Biochemist: Which surface of the target, a PAS/PAC sensor-containing diguanylate cyclase from Alishewanella, does this antibody Fv cover?

Target: MVLFELDQLPCGILTLSARQKILAINLPLRSWLGYSEQFLLQQDIYQLLPPASRVLFLAHVLPAIQHYGKLSGCYLTLRKQNGHQIEMLASGKAIAPEHGAAEPTYQLALLPVPKS

Starting antibody: VH: EVQLLESGGGLVQPGGSLRLSCAASGFTISDYAMSWVRQAPGKGLEWVSSISLVLDTTYYADSVKGRFTISRDNSKNTLYLQMNSLRAEDTAVYYCARMGYEEPSNFVVMDVWGQGTTVTVSS VL: QAVLTQPASLSASPGASASLTCTLRSGLIVGFFSIYWYQQKPGSPPQYLLRYFSDSDKQQGSGVPSRFSGSKDASANAGILLISGLQSEDEADYYCMITLQGAHVFGGGTKLTVL

A model of the two together, with the target as the first chain:
Amino acid sequence: MVLFELDQLPCGILTLSARQKILAINLPLRSWLGYSEQFLLQQDIYQLLPPASRVLFLAHVLPAIQHYGKLSGCYLTLRKQNGHQIEMLASGKAIAPEHGAAEPTYQLALLPVPKS
Amino acid sequence: EVQLLESGGGLVQPGGSLRLSCAASGFTISDYAMSWVRQAPGKGLEWVSSISLVLDTTYYADSVKGRFTISRDNSKNTLYLQMNSLRAEDTAVYYCARMGYEEPSNFVVMDVWGQGTTVTVSS
Amino acid sequence: QAVLTQPASLSASPGASASLTCTLRSGLIVGFFSIYWYQQKPGSPPQYLLRYFSDSDKQQGSGVPSRFSGSKDASANAGILLISGLQSEDEADYYCMITLQGAHVFGGGTKLTVL
């Protein structure tokens, strides 16, 4: 079993708690954003979202994932550690908790949008 | 034909309890997120509660949190709203609504509504 | 300040057009929300009319005539329901709604009278 397979994917992976805390973030996404994993773990996802993106996240992303457990691709701008912004294309899925866990978690797959 | 039919309304004293039912026909209730929306006499619509497809996670308006419980019985194709500690301001027509999901836009919409059942909280 | 503000009433003549507004409170930007519209006739439950996010991202409710359409006025921070070619059966209460943080928030409603 390969324990670090997610770090070798050509996309960013972000796992959130039901309260939107960052539970995991893979190497491609950390690299694009310029953060260490340790810095981001347990932080609110909103730390990565400019104000306009927070509104979009609350209005579009969260209702779809909370009620239907899925998100078809949508654009979401993130803030890098250096303060610059990066536009991402995000897809998502709710993950049922393991037996005995209280709440679902949410997994997002993210790709940077090329500038044209 | 897709339909929702609410029942279980009535007159109840403050502090009392009622359980509302919403029977679904023409679709399988376990395939959809569902909501309760109420309308006080002469007033507008107020969302009350929703139940999701994700482990039947429940959501409540602040005004009913801790007093109301949404649930469903998929074997009976029926949605419920258990209302406890009722207050005069809970007096309303209660509607159930099916929440449709639109792809690829990811929008959630209350696309089918029931006829409503009336709850009156009065001494 | 209410999250969504609608005028309480509006009157228009048969055959004319009515433009119903739904204004978001300060701090919310209409461009970021789908605006859902519902019609309620006296003694009846609400019915879904349409959703408008943008001209390329909108949805008409099943069986809803094309004379009902949505738009936004960014300068007024408002969603708009346009009803053209008004008919007597369009006399109803009209509610707008948005989804915010998993909650659903309705406007106070507009009573449309067709005279």

Structural biologist: Mainly the helical stretch from Ala52 to Tyr68 and the following loop, plus a patch around Ala94, Pro97 and Pro104. Numbering is sequential along each chain. All structures and outcomes here are computed, not measured.

Biochemist: What does light-chain F53M, in CDR-L2, do?

Structural biologist: It is predicted to be neutral, so the start remains our working design. Methionine rests against target His60 as phenylalanine does, suggesting that this contact needs no aromatic ring.

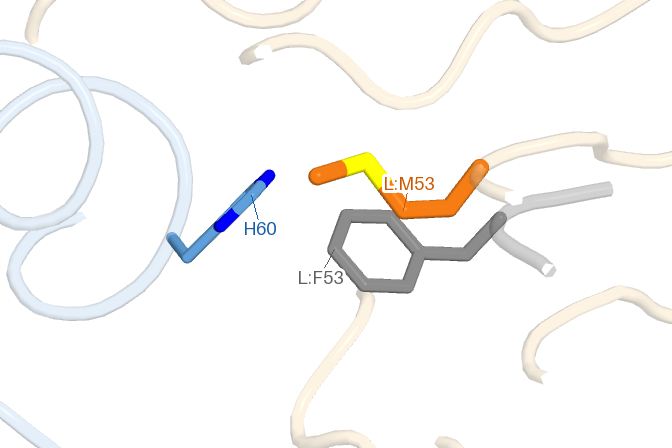
Light-chain F53M beside target His60, with the old side chain gray, the new one orange and target residues blue. The close-ups each come from a single predicted structure, whose polar contacts are dashed; the discussion ignores those that don't recur across predictions.

Biochemist: And light-chain Q101G, in CDR-L3?

Structural biologist: The modelled interface improves, and this becomes the working design. Glycine gives up glutamine's packing against target Leu58 but keeps their backbone hydrogen bond, while the backbone of light-chain Gly102 gains one to target His67. Glycine's flexibility may let the loop settle better.

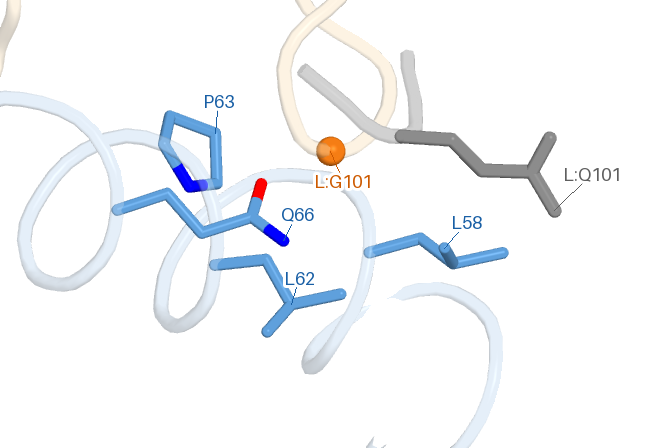
Light-chain Q101G with target Leu58, Leu62, Pro63 and Gln66.

Biochemist: What about light-chain G101Y at the same spot?

Structural biologist: That is predicted to destabilize the complex greatly, so glycine stays. The candidate cannot be placed reliably on the target; perhaps tyrosine is too bulky where the backbone approaches target Leu58.

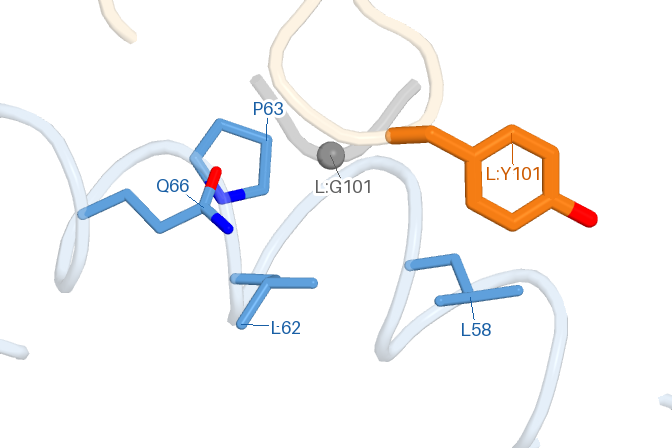
Light-chain G101Y with target Leu58, Leu62, Pro63 and Gln66.

Biochemist: How do heavy-chain S50L and L55F fare in CDR-H2?

Structural biologist: The modelled interface deteriorates sharply, and neither is kept. Heavy-chain Leu50 meets target His67 more fully, and Phe55 spreads over target Ala94 through Pro97 while leaving Pro104. Meanwhile heavy-chain Val54 shifts from target Ala94 and Pro104 to Gly69. The added bulk may displace the loop, though either mutation could be responsible.

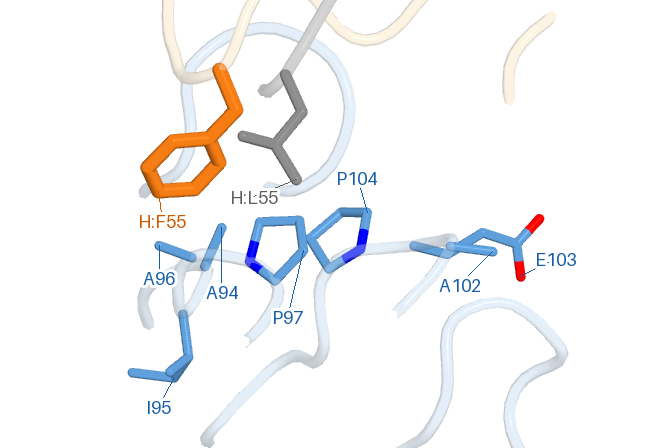
Heavy-chain L55F with target residues including Ala94, Pro97 and Pro104.

Biochemist: What happens with heavy-chain A33R, in CDR-H1?

Structural biologist: It is predicted to be strongly deleterious and is dropped. Alanine lies against target Tyr68 and hydrogen-bonds to it through the backbone. Arginine yields no trustworthy structure, plausibly because a long, charged side chain cannot fit there.

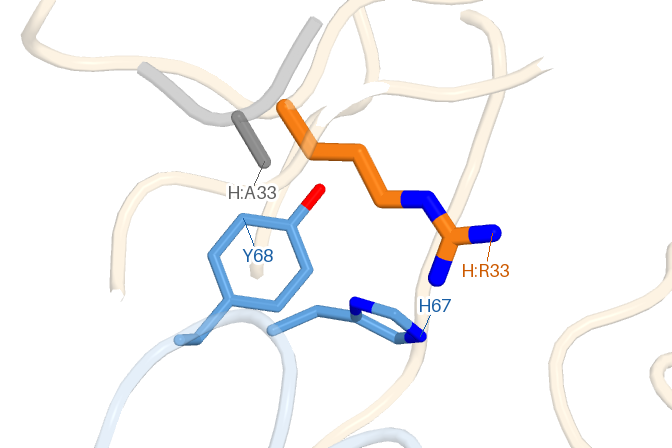
Heavy-chain A33R with target His67 and Tyr68.

Biochemist: And heavy-chain Y101E, in CDR-H3, with light-chain T99Y, in CDR-L3?

Structural biologist: The pair is predicted to diminish binding severely, so the working design stands. Heavy-chain Tyr101 normally contacts target Ala64, Tyr68 and Lys70, while light-chain Thr99 touches target Pro63 and hydrogen-bonds to the Ala59 backbone. The new arrangement is uncertain. Trading a ring for a charge could hurt, as could crowding the helix.

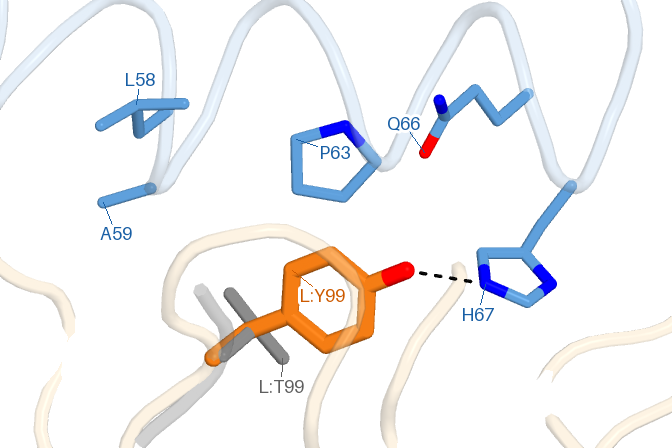
Light-chain T99Y with target Leu58, Ala59, Pro63, Gln66 and His67.

Biochemist: What of heavy-chain Y32M and P104Y, in CDR-H1 and CDR-H3?

Structural biologist: Predicted binding is essentially unchanged, and neither is carried forward. Before and after, the first position only grazes target Tyr68 and the second target Ser72, so both probably contribute little.

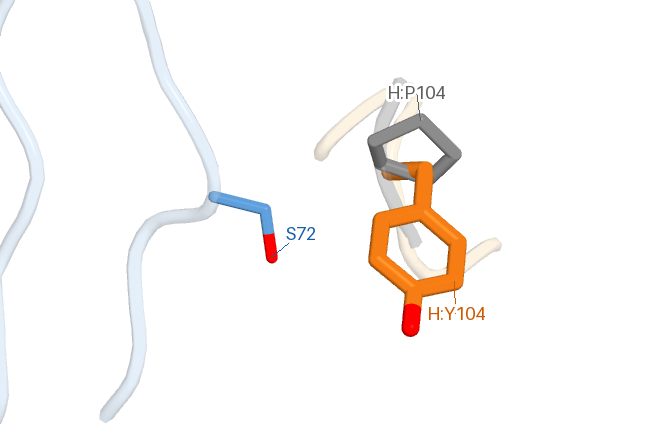
Heavy-chain P104Y with target Ser72.

Biochemist: Suppose heavy-chain E103D, in CDR-H3, accompanies light-chain F33N, in CDR-L1?

Structural biologist: This candidate is predicted to be highly deleterious and is set aside. In the working design, heavy-chain Glu103 forms a salt bridge with target Lys70, and light-chain Phe33 covers target Val55 and Ala59. Aspartate has less reach, and polar asparagine suits a hydrophobic patch poorly, but without a dependable structure both explanations are tentative.

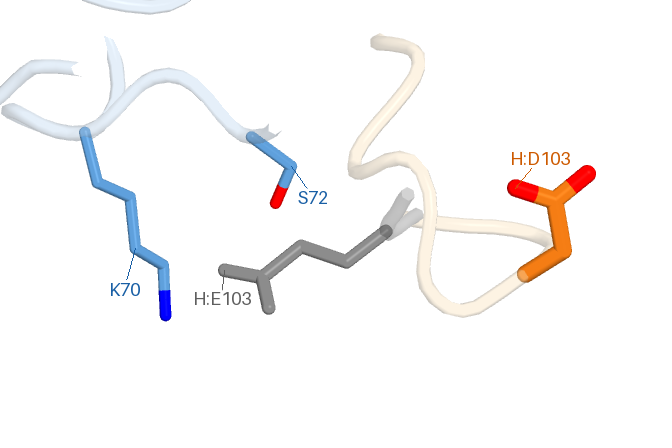
Heavy-chain E103D with target Lys70 and Ser72, the variant superimposed on the earlier design's pose.

Biochemist: How about heavy-chain L53R, in CDR-H2, with light-chain H104R, in CDR-L3?

Structural biologist: They are predicted to destabilize the complex, so both are dropped. Heavy-chain Arg53 keeps leucine's contacts and adds a hydrogen bond to the target Tyr68 backbone, while light-chain Arg104 stays peripheral. However, heavy-chain Val54 loses target Ala94 and Pro104, and its neighbour Leu55 loses target Pro97. That lost packing may outweigh the new bonding.

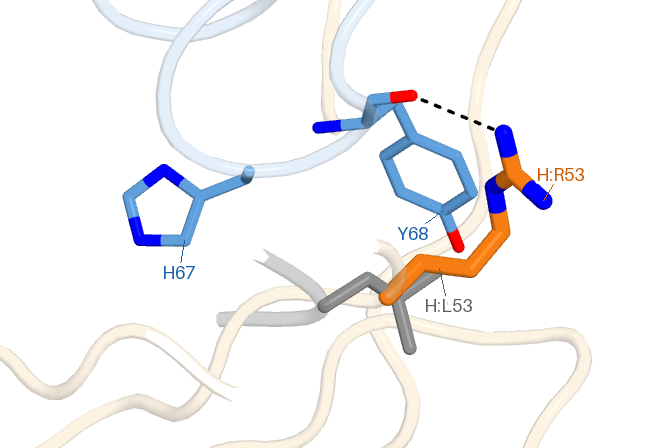
Heavy-chain L53R with target His67 and Tyr68.

Biochemist: And heavy-chain Y101F with N106G, both in CDR-H3?

Structural biologist: Together they are predicted to be neutral, leaving the working design unchanged. Phenylalanine preserves tyrosine's packing but lacks its hydrogen bond to the target Lys70 backbone. Glycine surrenders asparagine's contacts with target Leu71 and Ser72. A new backbone hydrogen bond from heavy-chain Ser105 to target His60 may compensate.

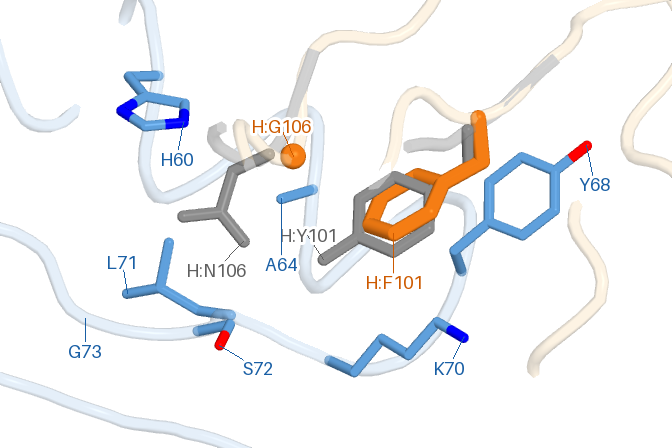
Heavy-chain Y101F and N106G with target residues including His60, Ala64, Tyr68, Lys70 and Ser72.

Biochemist: What comes of heavy-chain V108L, in CDR-H3, with light-chain F33I?

Structural biologist: They are predicted to boost binding greatly, and both enter the working design. Valine reaches only target Tyr68, whereas the longer leucine also meets Pro63 and His67. Isoleucine maintains the hydrophobic cover over target Val55 and Ala59, and nearby light-chain residues gain packing, although light-chain Thr99 loses its hydrogen bond. A snugger fit along the helix seems likely, but neither mutation can take sole credit.

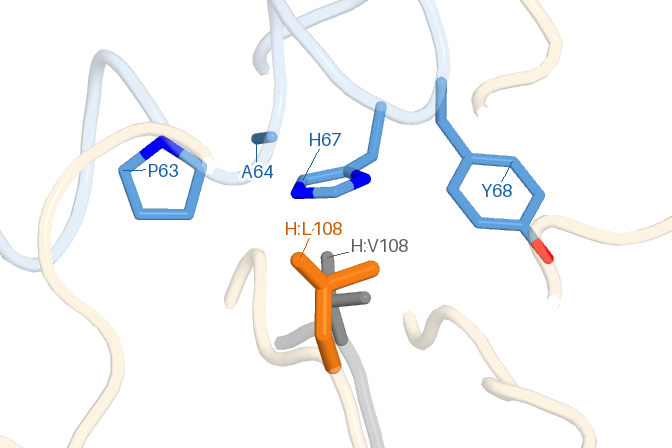
Heavy-chain V108L with target Pro63, Ala64, His67 and Tyr68.

Biochemist: And heavy-chain E103S with light-chain F32V, the latter in CDR-L1?

Structural biologist: The modelled interface holds steady, and neither is adopted. Serine loses the salt bridge to target Lys70 but still hydrogen-bonds to Ser72. Valine retains target Val55 and Leu56 while missing Ala52. The salt bridge thus appears dispensable, at least in this pairing.

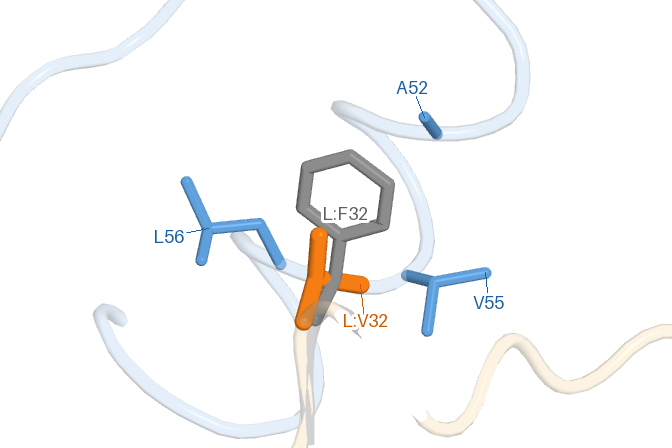
Light-chain F32V with target Ala52, Val55 and Leu56.

Biochemist: What about heavy-chain M99I, in CDR-H3, with light-chain F32M?

Structural biologist: This combination is predicted to be beneficial and joins the working design. Isoleucine keeps the backbone hydrogen bond to target Tyr68 but loses contact with His67. Light-chain Met32 covers target Ala52, Val55 and Leu56 just as phenylalanine does, and light-chain Thr99 regains its bond to target Ala59. These contacts do not clearly explain the gain.

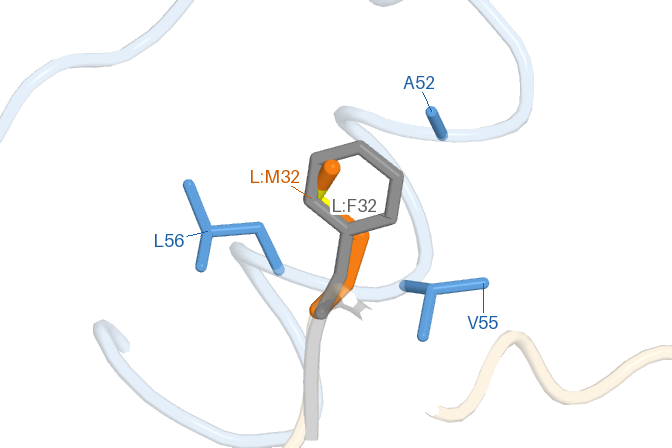
Light-chain F32M with target Ala52, Val55 and Leu56.

Biochemist: How do heavy-chain V54Y and N106A fare?

Structural biologist: The modelled interface deteriorates, so neither is retained. Tyrosine sits against target Gly69 instead of Ala94 and Pro104, and alanine loses asparagine's packing and its bond to the target Ser72 backbone. Since glycine is tolerated at heavy-chain 106 in another pairing, tyrosine is the likelier cause, though that is unproven.

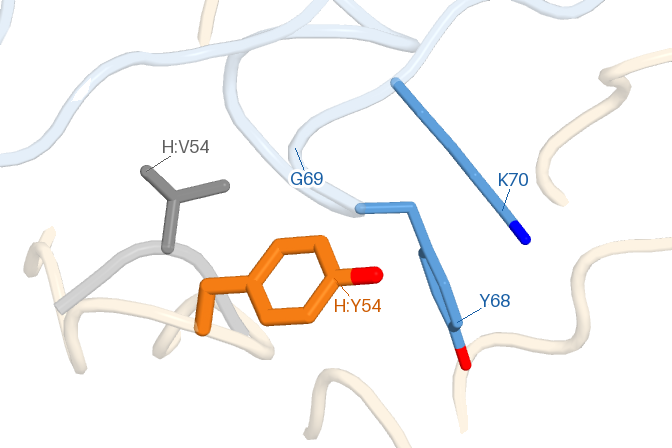
Heavy-chain V54Y with target Tyr68, Gly69 and Lys70, the old binder superimposed on the new pose.

Biochemist: Which design comes out best overall?

Structural biologist: The one carrying heavy-chain M99I and V108L with light-chain F32M, F33I and Q101G. It is predicted to bind far better than the start, with a confidently modelled interface.

Its sequence: VH: EVQLLESGGGLVQPGGSLRLSCAASGFTISDYAMSWVRQAPGKGLEWVSSISLVLDTTYYADSVKGRFTISRDNSKNTLYLQMNSLRAEDTAVYYCARIGYEEPSNFLVMDVWGQGTTVTVSS VL: QAVLTQPASLSASPGASASLTCTLRSGLIVGMISIYWYQQKPGSPPQYLLRYFSDSDKQQGSGVPSRFSGSKDASANAGILLISGLQSEDEADYYCMITLGGAHVFGGGTKLTVL

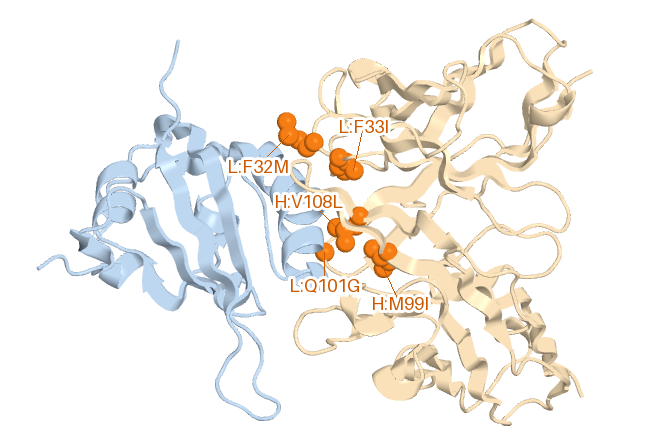
The final complex, with the target pale blue, the binder pale orange and side chains differing from the start as orange spheres.

Biochemist: So what does this target want from a binder?

Structural biologist: The predictions favor hydrophobic cover along its helical stretch, secured by backbone hydrogen bonds. Around target Pro63, His67 and Tyr68, that means a heavy chain with small Ala33, aliphatic Leu53, Ile99 and Leu108, and an aromatic ring at 101. In the light chain, they favor nonpolar Met32 and Ile33 over target Val55, compact Thr99, and Gly101 beside target Leu58. Several of these preferences rest on paired mutations.

They also favor keeping heavy-chain Val54 and Leu55 on the target's Ala94, Pro97 and Pro104 patch, since every candidate modelled with that packing disrupted fares worse. They disfavor bulk at heavy-chain 33 or light-chain 101 and, less certainly, larger CDR-H2 side chains or polar replacements for the rings that cover the helix.